Side-chain swaps in a minibinder against a peptidase A2 protein

The target is a peptidase A2 domain-containing protein from Sphingobacteriaceae.

Target sequence: MQKIPLEILELQGDGYHLLVHVELFDKPFKMVLDTGASKTVLDKNTLLHSGISEDKFRNTDILSTGLGTNSMQSFILEIPLFKINDWQLKNFQTAVLDLSSINFAYEQMNFEPVIGVIGGDILRPFGAKIDYSSEILTLRSRKLKFK

Starting binder, the first reference: GGVKLTDADIDRLLAAIYHVQNNPGILRRTYEVAPGVEVTLRKNVEKEIITLFLASGQEFKFDIGPDEEESEAEFEDELRSLVKSGEMVFVPAQ

All structures here are computed, and every effect on binding is a prediction that no experiment has checked.

1. What does the swap E72K do, given that Glu72 in the binder's second helix forms a salt bridge with target Lys90? Computed binding goes down sharply, and the binder has no reliable placement. Setting one lysine against another probably turns attraction into repulsion.

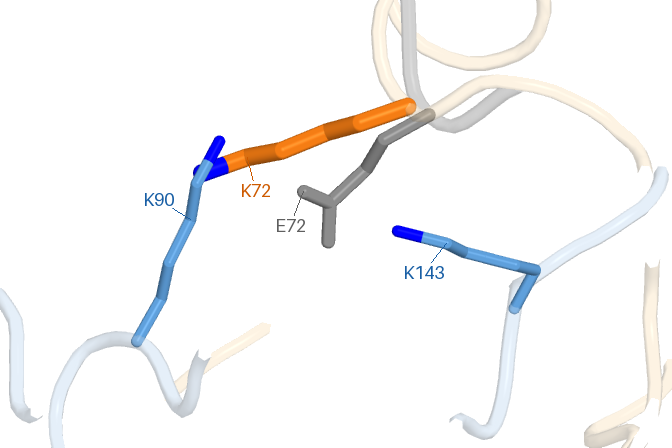
E72K overlaid on the reference pose, with the old side chain gray, the new one orange, and target Lys90 and Lys143 blue. Each close-up shows one of several predicted models, with close polar atoms joined by dashes; only those that persist from model to model count as bonds in the text.

2. How about N23H, E72H and F75W together, when binder Asn23 hydrogen-bonds to the backbone of target Asn91 and Gln93, Glu72 pairs with target Lys90, and Phe75 rests on target Leu144 and Phe146? The modelled interface deteriorates badly, leaving no trustworthy pose. Lost polar bonds or the larger ring could be responsible, but their effects cannot be separated.

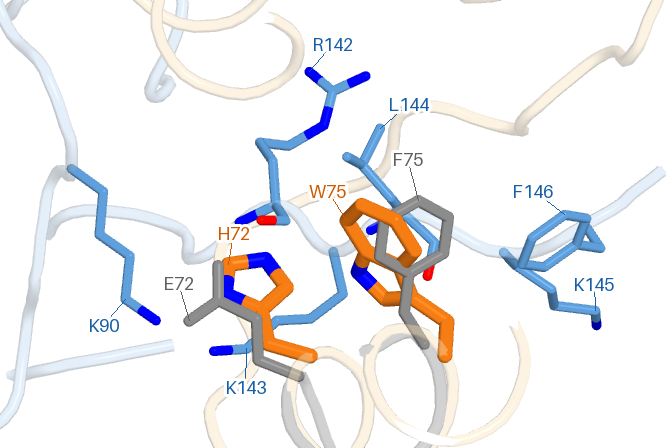
F75W and E72H overlaid on the reference pose, near target Lys90, Leu144 and Phe146.

3. And N23I alone, at the binder loop residue that lies against target Phe92 and bonds to the backbone on either side? Computed binding goes far down, with no dependable complex. Isoleucine is close to asparagine in size but has no side-chain amide, which suggests that those hydrogen bonds matter.

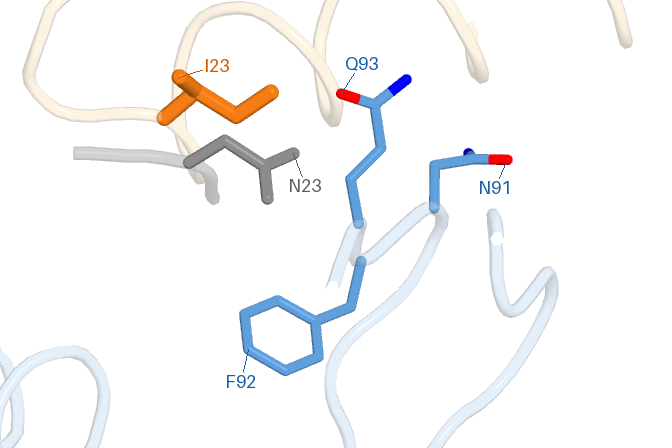
N23I beside target Asn91, Phe92 and Gln93.

4. What follows from G65V, where a glycine in the binder's fourth strand pairs backbone to backbone with target Lys143? The modelled interface improves, and this becomes the reference. Valine keeps the bond and leans on target Lys143 and Lys145, although binder Ile64 loses its hydrogen bond to target Arg142. Valine's preference for strands and its fit against the lysines' hydrocarbon stems may both help.

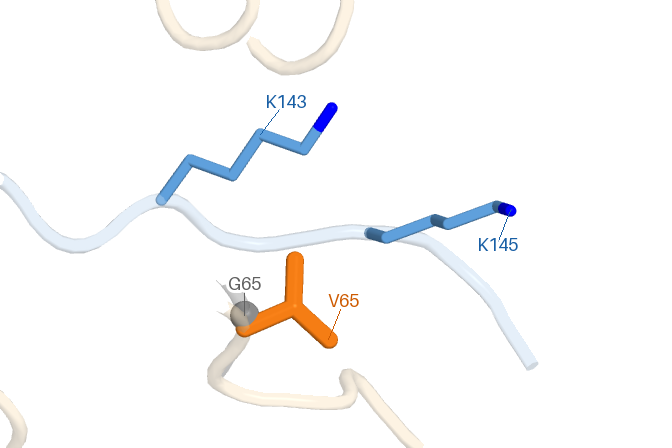
G65V with target Lys143 and Lys145.

5. Binder Tyr18 touches target Lys90, Asn91 and Leu144, Asn22 bonds to the backbone of target Lys90, and Ile64 meets target Arg142, so where do Y18W, N22W and I64D lead? Computed binding goes down steeply. Asp64 gains a salt bridge to Arg142, but Trp18 only grazes Leu144, Trp22 lacks the backbone bond, and the binder's Glu72 bridge disappears. The losses around Lys90 seem to outweigh the gain, though no single swap can be blamed.

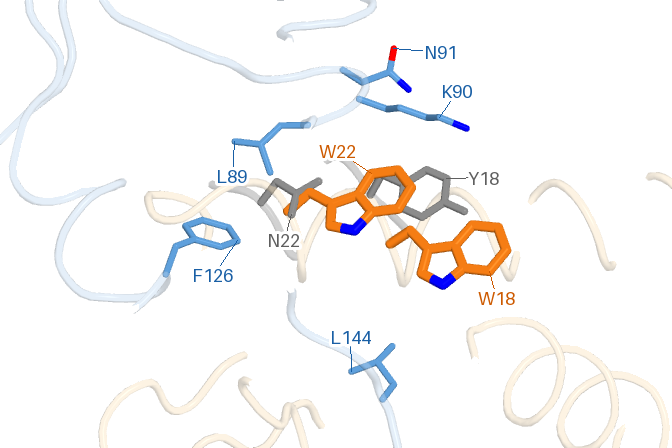
N22W and Y18W near target Leu89, Lys90, Asn91 and Leu144.

6. What does D63E change, when binder Asp63 pairs with the backbone of target Lys145 and forms a salt bridge with target Lys147? Computed binding stays about level, and the reference is kept. Glutamate preserves the backbone bond and still touches Lys147 without the bridge, so that charge pair appears to contribute little.

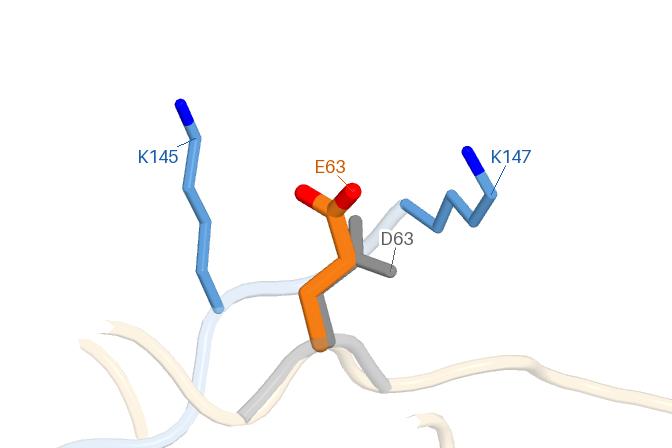
D63E alongside target Lys145 and Lys147.

7. What if V65D puts an acid where the binder's valine lies against target Lys143 and Lys145? The modelled interface deteriorates. Despite the positive charges nearby, Asp65 hardly reaches the target, and the backbone bonds from binder positions 65 and 67 are lost. Aspartate is a poor strand former and may loosen the pairing.

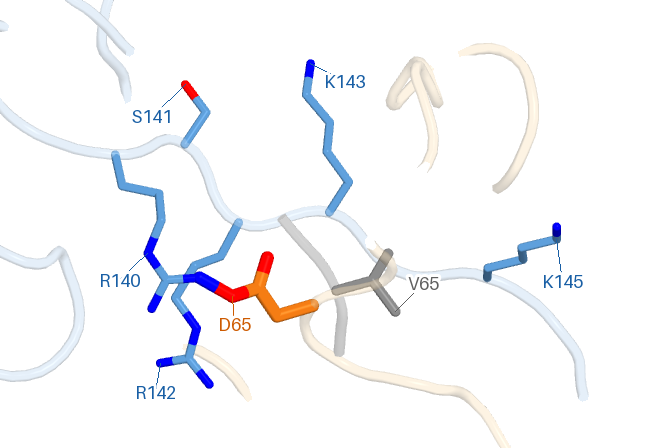
V65D near target Ser141, Arg142, Lys143 and Lys145.

8. Ile50, in the binder's third strand, only brushes target Leu144, so how does I50Y fare? Computed binding goes down by a wide margin. Tyrosine does settle against Leu144, but binder Asp67 loses its backbone bond to target Ser141. The ring might crowd its neighbours, though the contacts hardly explain so large a fall.

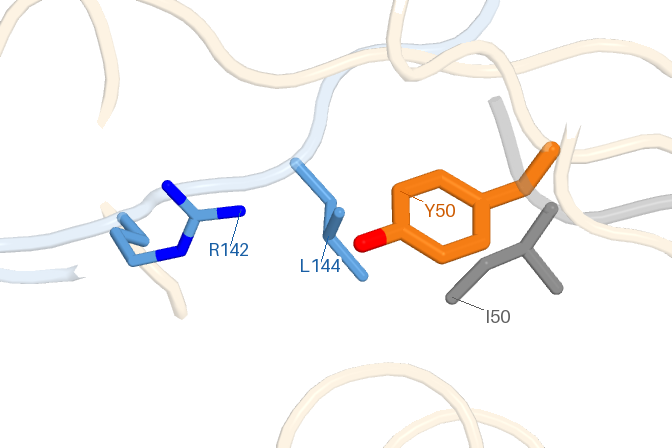
I50Y with target Arg142 and Leu144.

9. What comes of K61Q, E70A and E78V, given that binder Lys61 pairs with the backbone of target Lys147, Glu70 has no lasting partner, and binder Glu78 touches target Phe146? Computed binding goes up, and all three swaps enter the reference. Gln61 and Val78 keep the old contacts, Ala70 skims the target, and binder Ile64 regains its bond to target Arg142. Less repulsion near Lys147 or a greasier neighbour for Phe146 could explain it, but this step isolates neither.

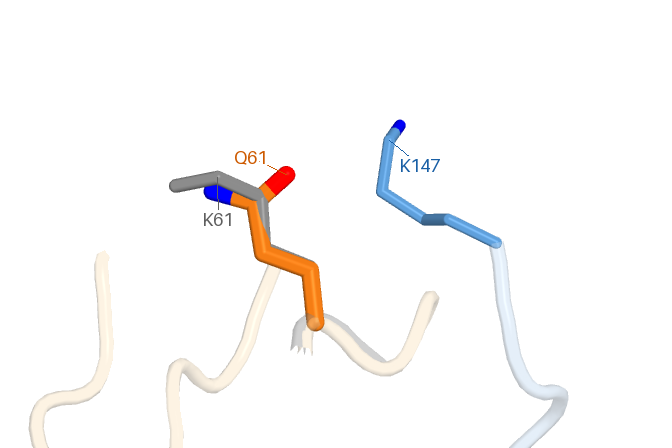
K61Q next to target Lys147.

10. How do Y18M, D67K and F75L play out, with binder Tyr18 on target Lys90 and Asn91, Asp67 bonded to target Ser141 and Lys143, and Phe75 on target Leu144 and Phe146? The modelled interface deteriorates severely, and no credible arrangement emerges. Removing aromatic rings and placing a positive charge beside Lys143 are both plausible causes.

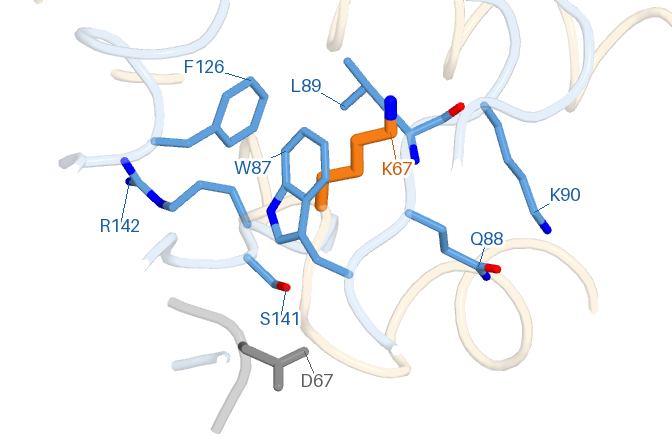
D67K overlaid on the reference pose, with target residues including Ser141 and Arg142.

11. What about H19I, N23I and E69N, where binder His19 hydrogen-bonds to target Glu78, Asn23 holds the target backbone, and Glu69 just reaches target Lys145? Down goes computed binding, by a long way, with the pose left uncertain. N23I was very costly alone in step 3 and may suffice here, so little can be said of the other swaps.

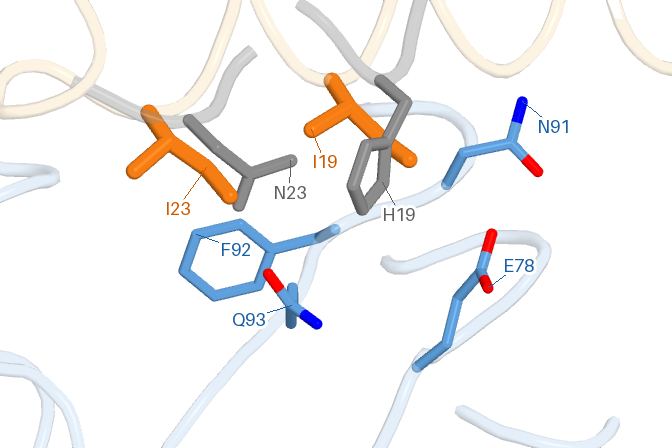
N23I and H19I near target Glu78, Asn91, Phe92 and Gln93.

12. Glu76, in the binder's second helix, forms a salt bridge with target Lys90, so what happens with E76D? The modelled interface deteriorates greatly. Asp76 finds no steady partner, binder Tyr18 leaves target Lys90 and Asn91, and binder His19 loses its bond to target Glu78. The charge is unchanged, so the shorter side chain probably lacks the reach.

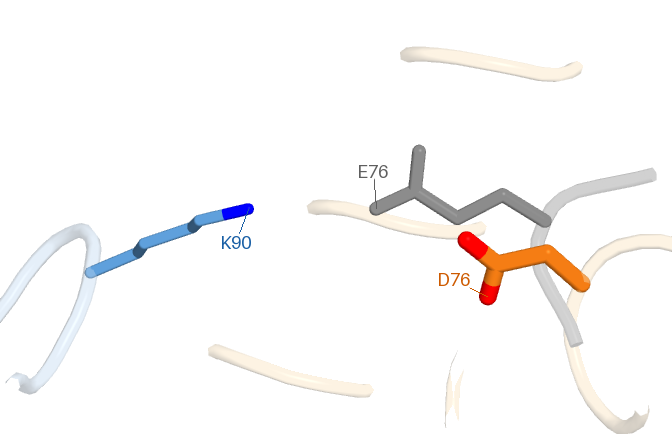
E76D and target Lys90.

13. How does D63E behave in the present reference, where binder Asp63 still bonds to target Lys145 and Lys147? Computed binding is essentially unchanged, and the swap is not carried forward. Again the backbone bond survives while the salt bridge goes, supporting the reading of step 6.

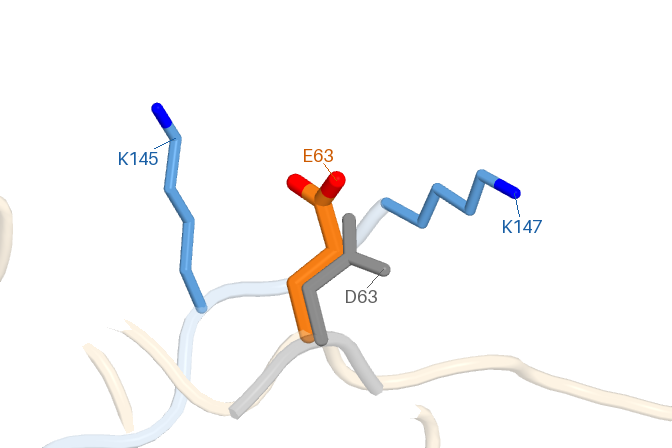
D63E beside target Lys145 and Lys147.

14. What does D67E bring to a binder loop whose aspartate pairs with the backbone of target Ser141 and forms a salt bridge with target Lys143? The modelled interface improves, giving a new reference. Glu67 gives up the bridge but keeps the backbone pairing and adds hydrogen bonds to Ser141 and the backbone of target Met1, while binder Glu68 gains a salt bridge to target Arg140. The extra length likely brings more partners within reach.

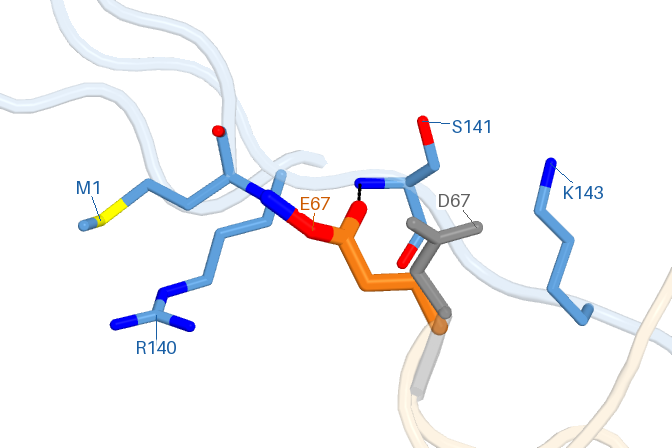
D67E among target Met1, Arg140, Ser141 and Lys143.

15. Where do Y18H, P66Y and E72R take the binder, whose Tyr18 touches target Lys90 and Asn91, whose Pro66 grazes target Ser141 and Arg142, and whose Glu72 pairs with Lys90? Computed binding goes down heavily, and the binder cannot be placed with confidence. Arginine facing Lys90 may repel as lysine seemed to in step 1, though the other swaps could contribute.

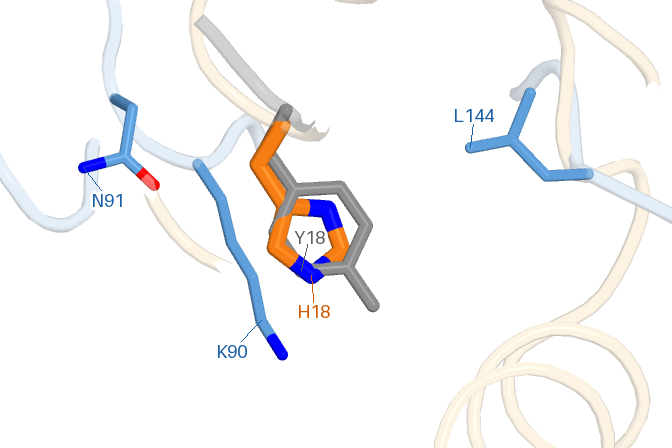
Y18H overlaid on the reference pose, near target Lys90, Asn91 and Leu144.

16. What results from N22D, V78Y and L79G, when binder Asn22 meets target Leu89 and the Lys90 backbone, and binder Val78 and Leu79 sit against target Phe146? The modelled interface deteriorates drastically. Asp22 and Tyr78 retain those contacts, but Gly79 scarcely meets Phe146, and binder Tyr18 and His19 lose interactions. Glycine may both hollow out the packing and weaken the helix, although its share is not isolated.

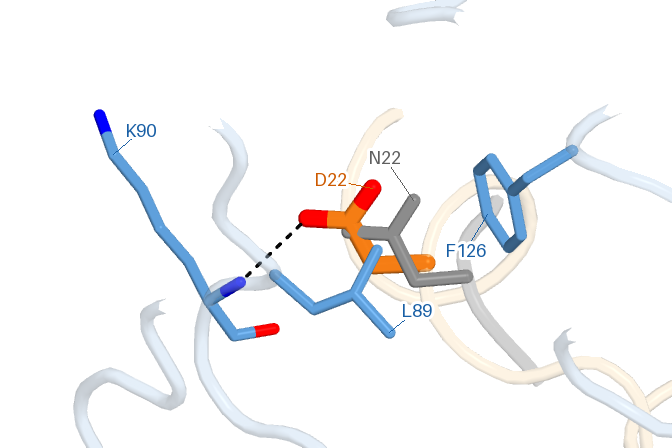
N22D with target Leu89, Lys90 and Phe126.

The best design overall is the reference from step 14, which carries K61Q, G65V, D67E, E70A and E78V. Its computed binding is far above that of the start, and its interface is predicted with confidence.

Final sequence: GGVKLTDADIDRLLAAIYHVQNNPGILRRTYEVAPGVEVTLRKNVEKEIITLFLASGQEFQFDIVPEEEASEAEFEDVLRSLVKSGEMVFVPAQ

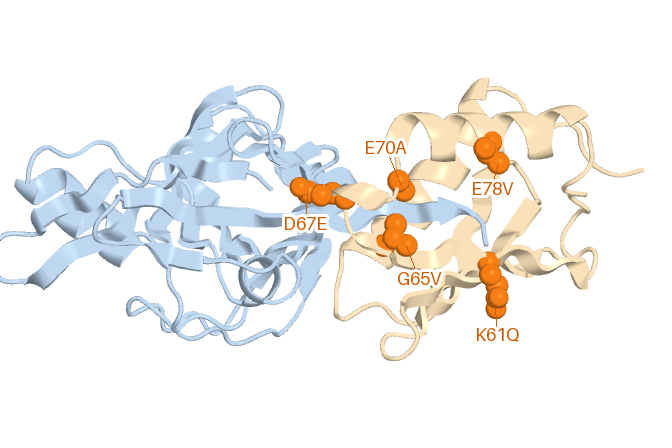
The final complex, with the target pale blue, the binder pale orange and the side chains that differ from the start as orange spheres.

So what does this target want from a binder? The predictions favor a binder strand, positions 61 to 65, that pairs with the target backbone from Arg142 to Lys147. Valine suits binder position 65 better than glycine or aspartate, either acid serves at 63, and the longer glutamate is preferred in the loop at 67. Target Leu144 and Phe146 are covered by hydrophobic binder side chains, including Phe62, Phe75 and Leu79.

Around target Lys90, the predictions favor binder glutamates at 72 and 76, with Asn23 bonding to the nearby target backbone. Binder Tyr18, His19 and Asn22 also look worth keeping, though they are changed only in combinations. The models argue against a positive charge at 72, a shortened acid at 76, a hydrophobic replacement at 23 and a bulky ring at 50.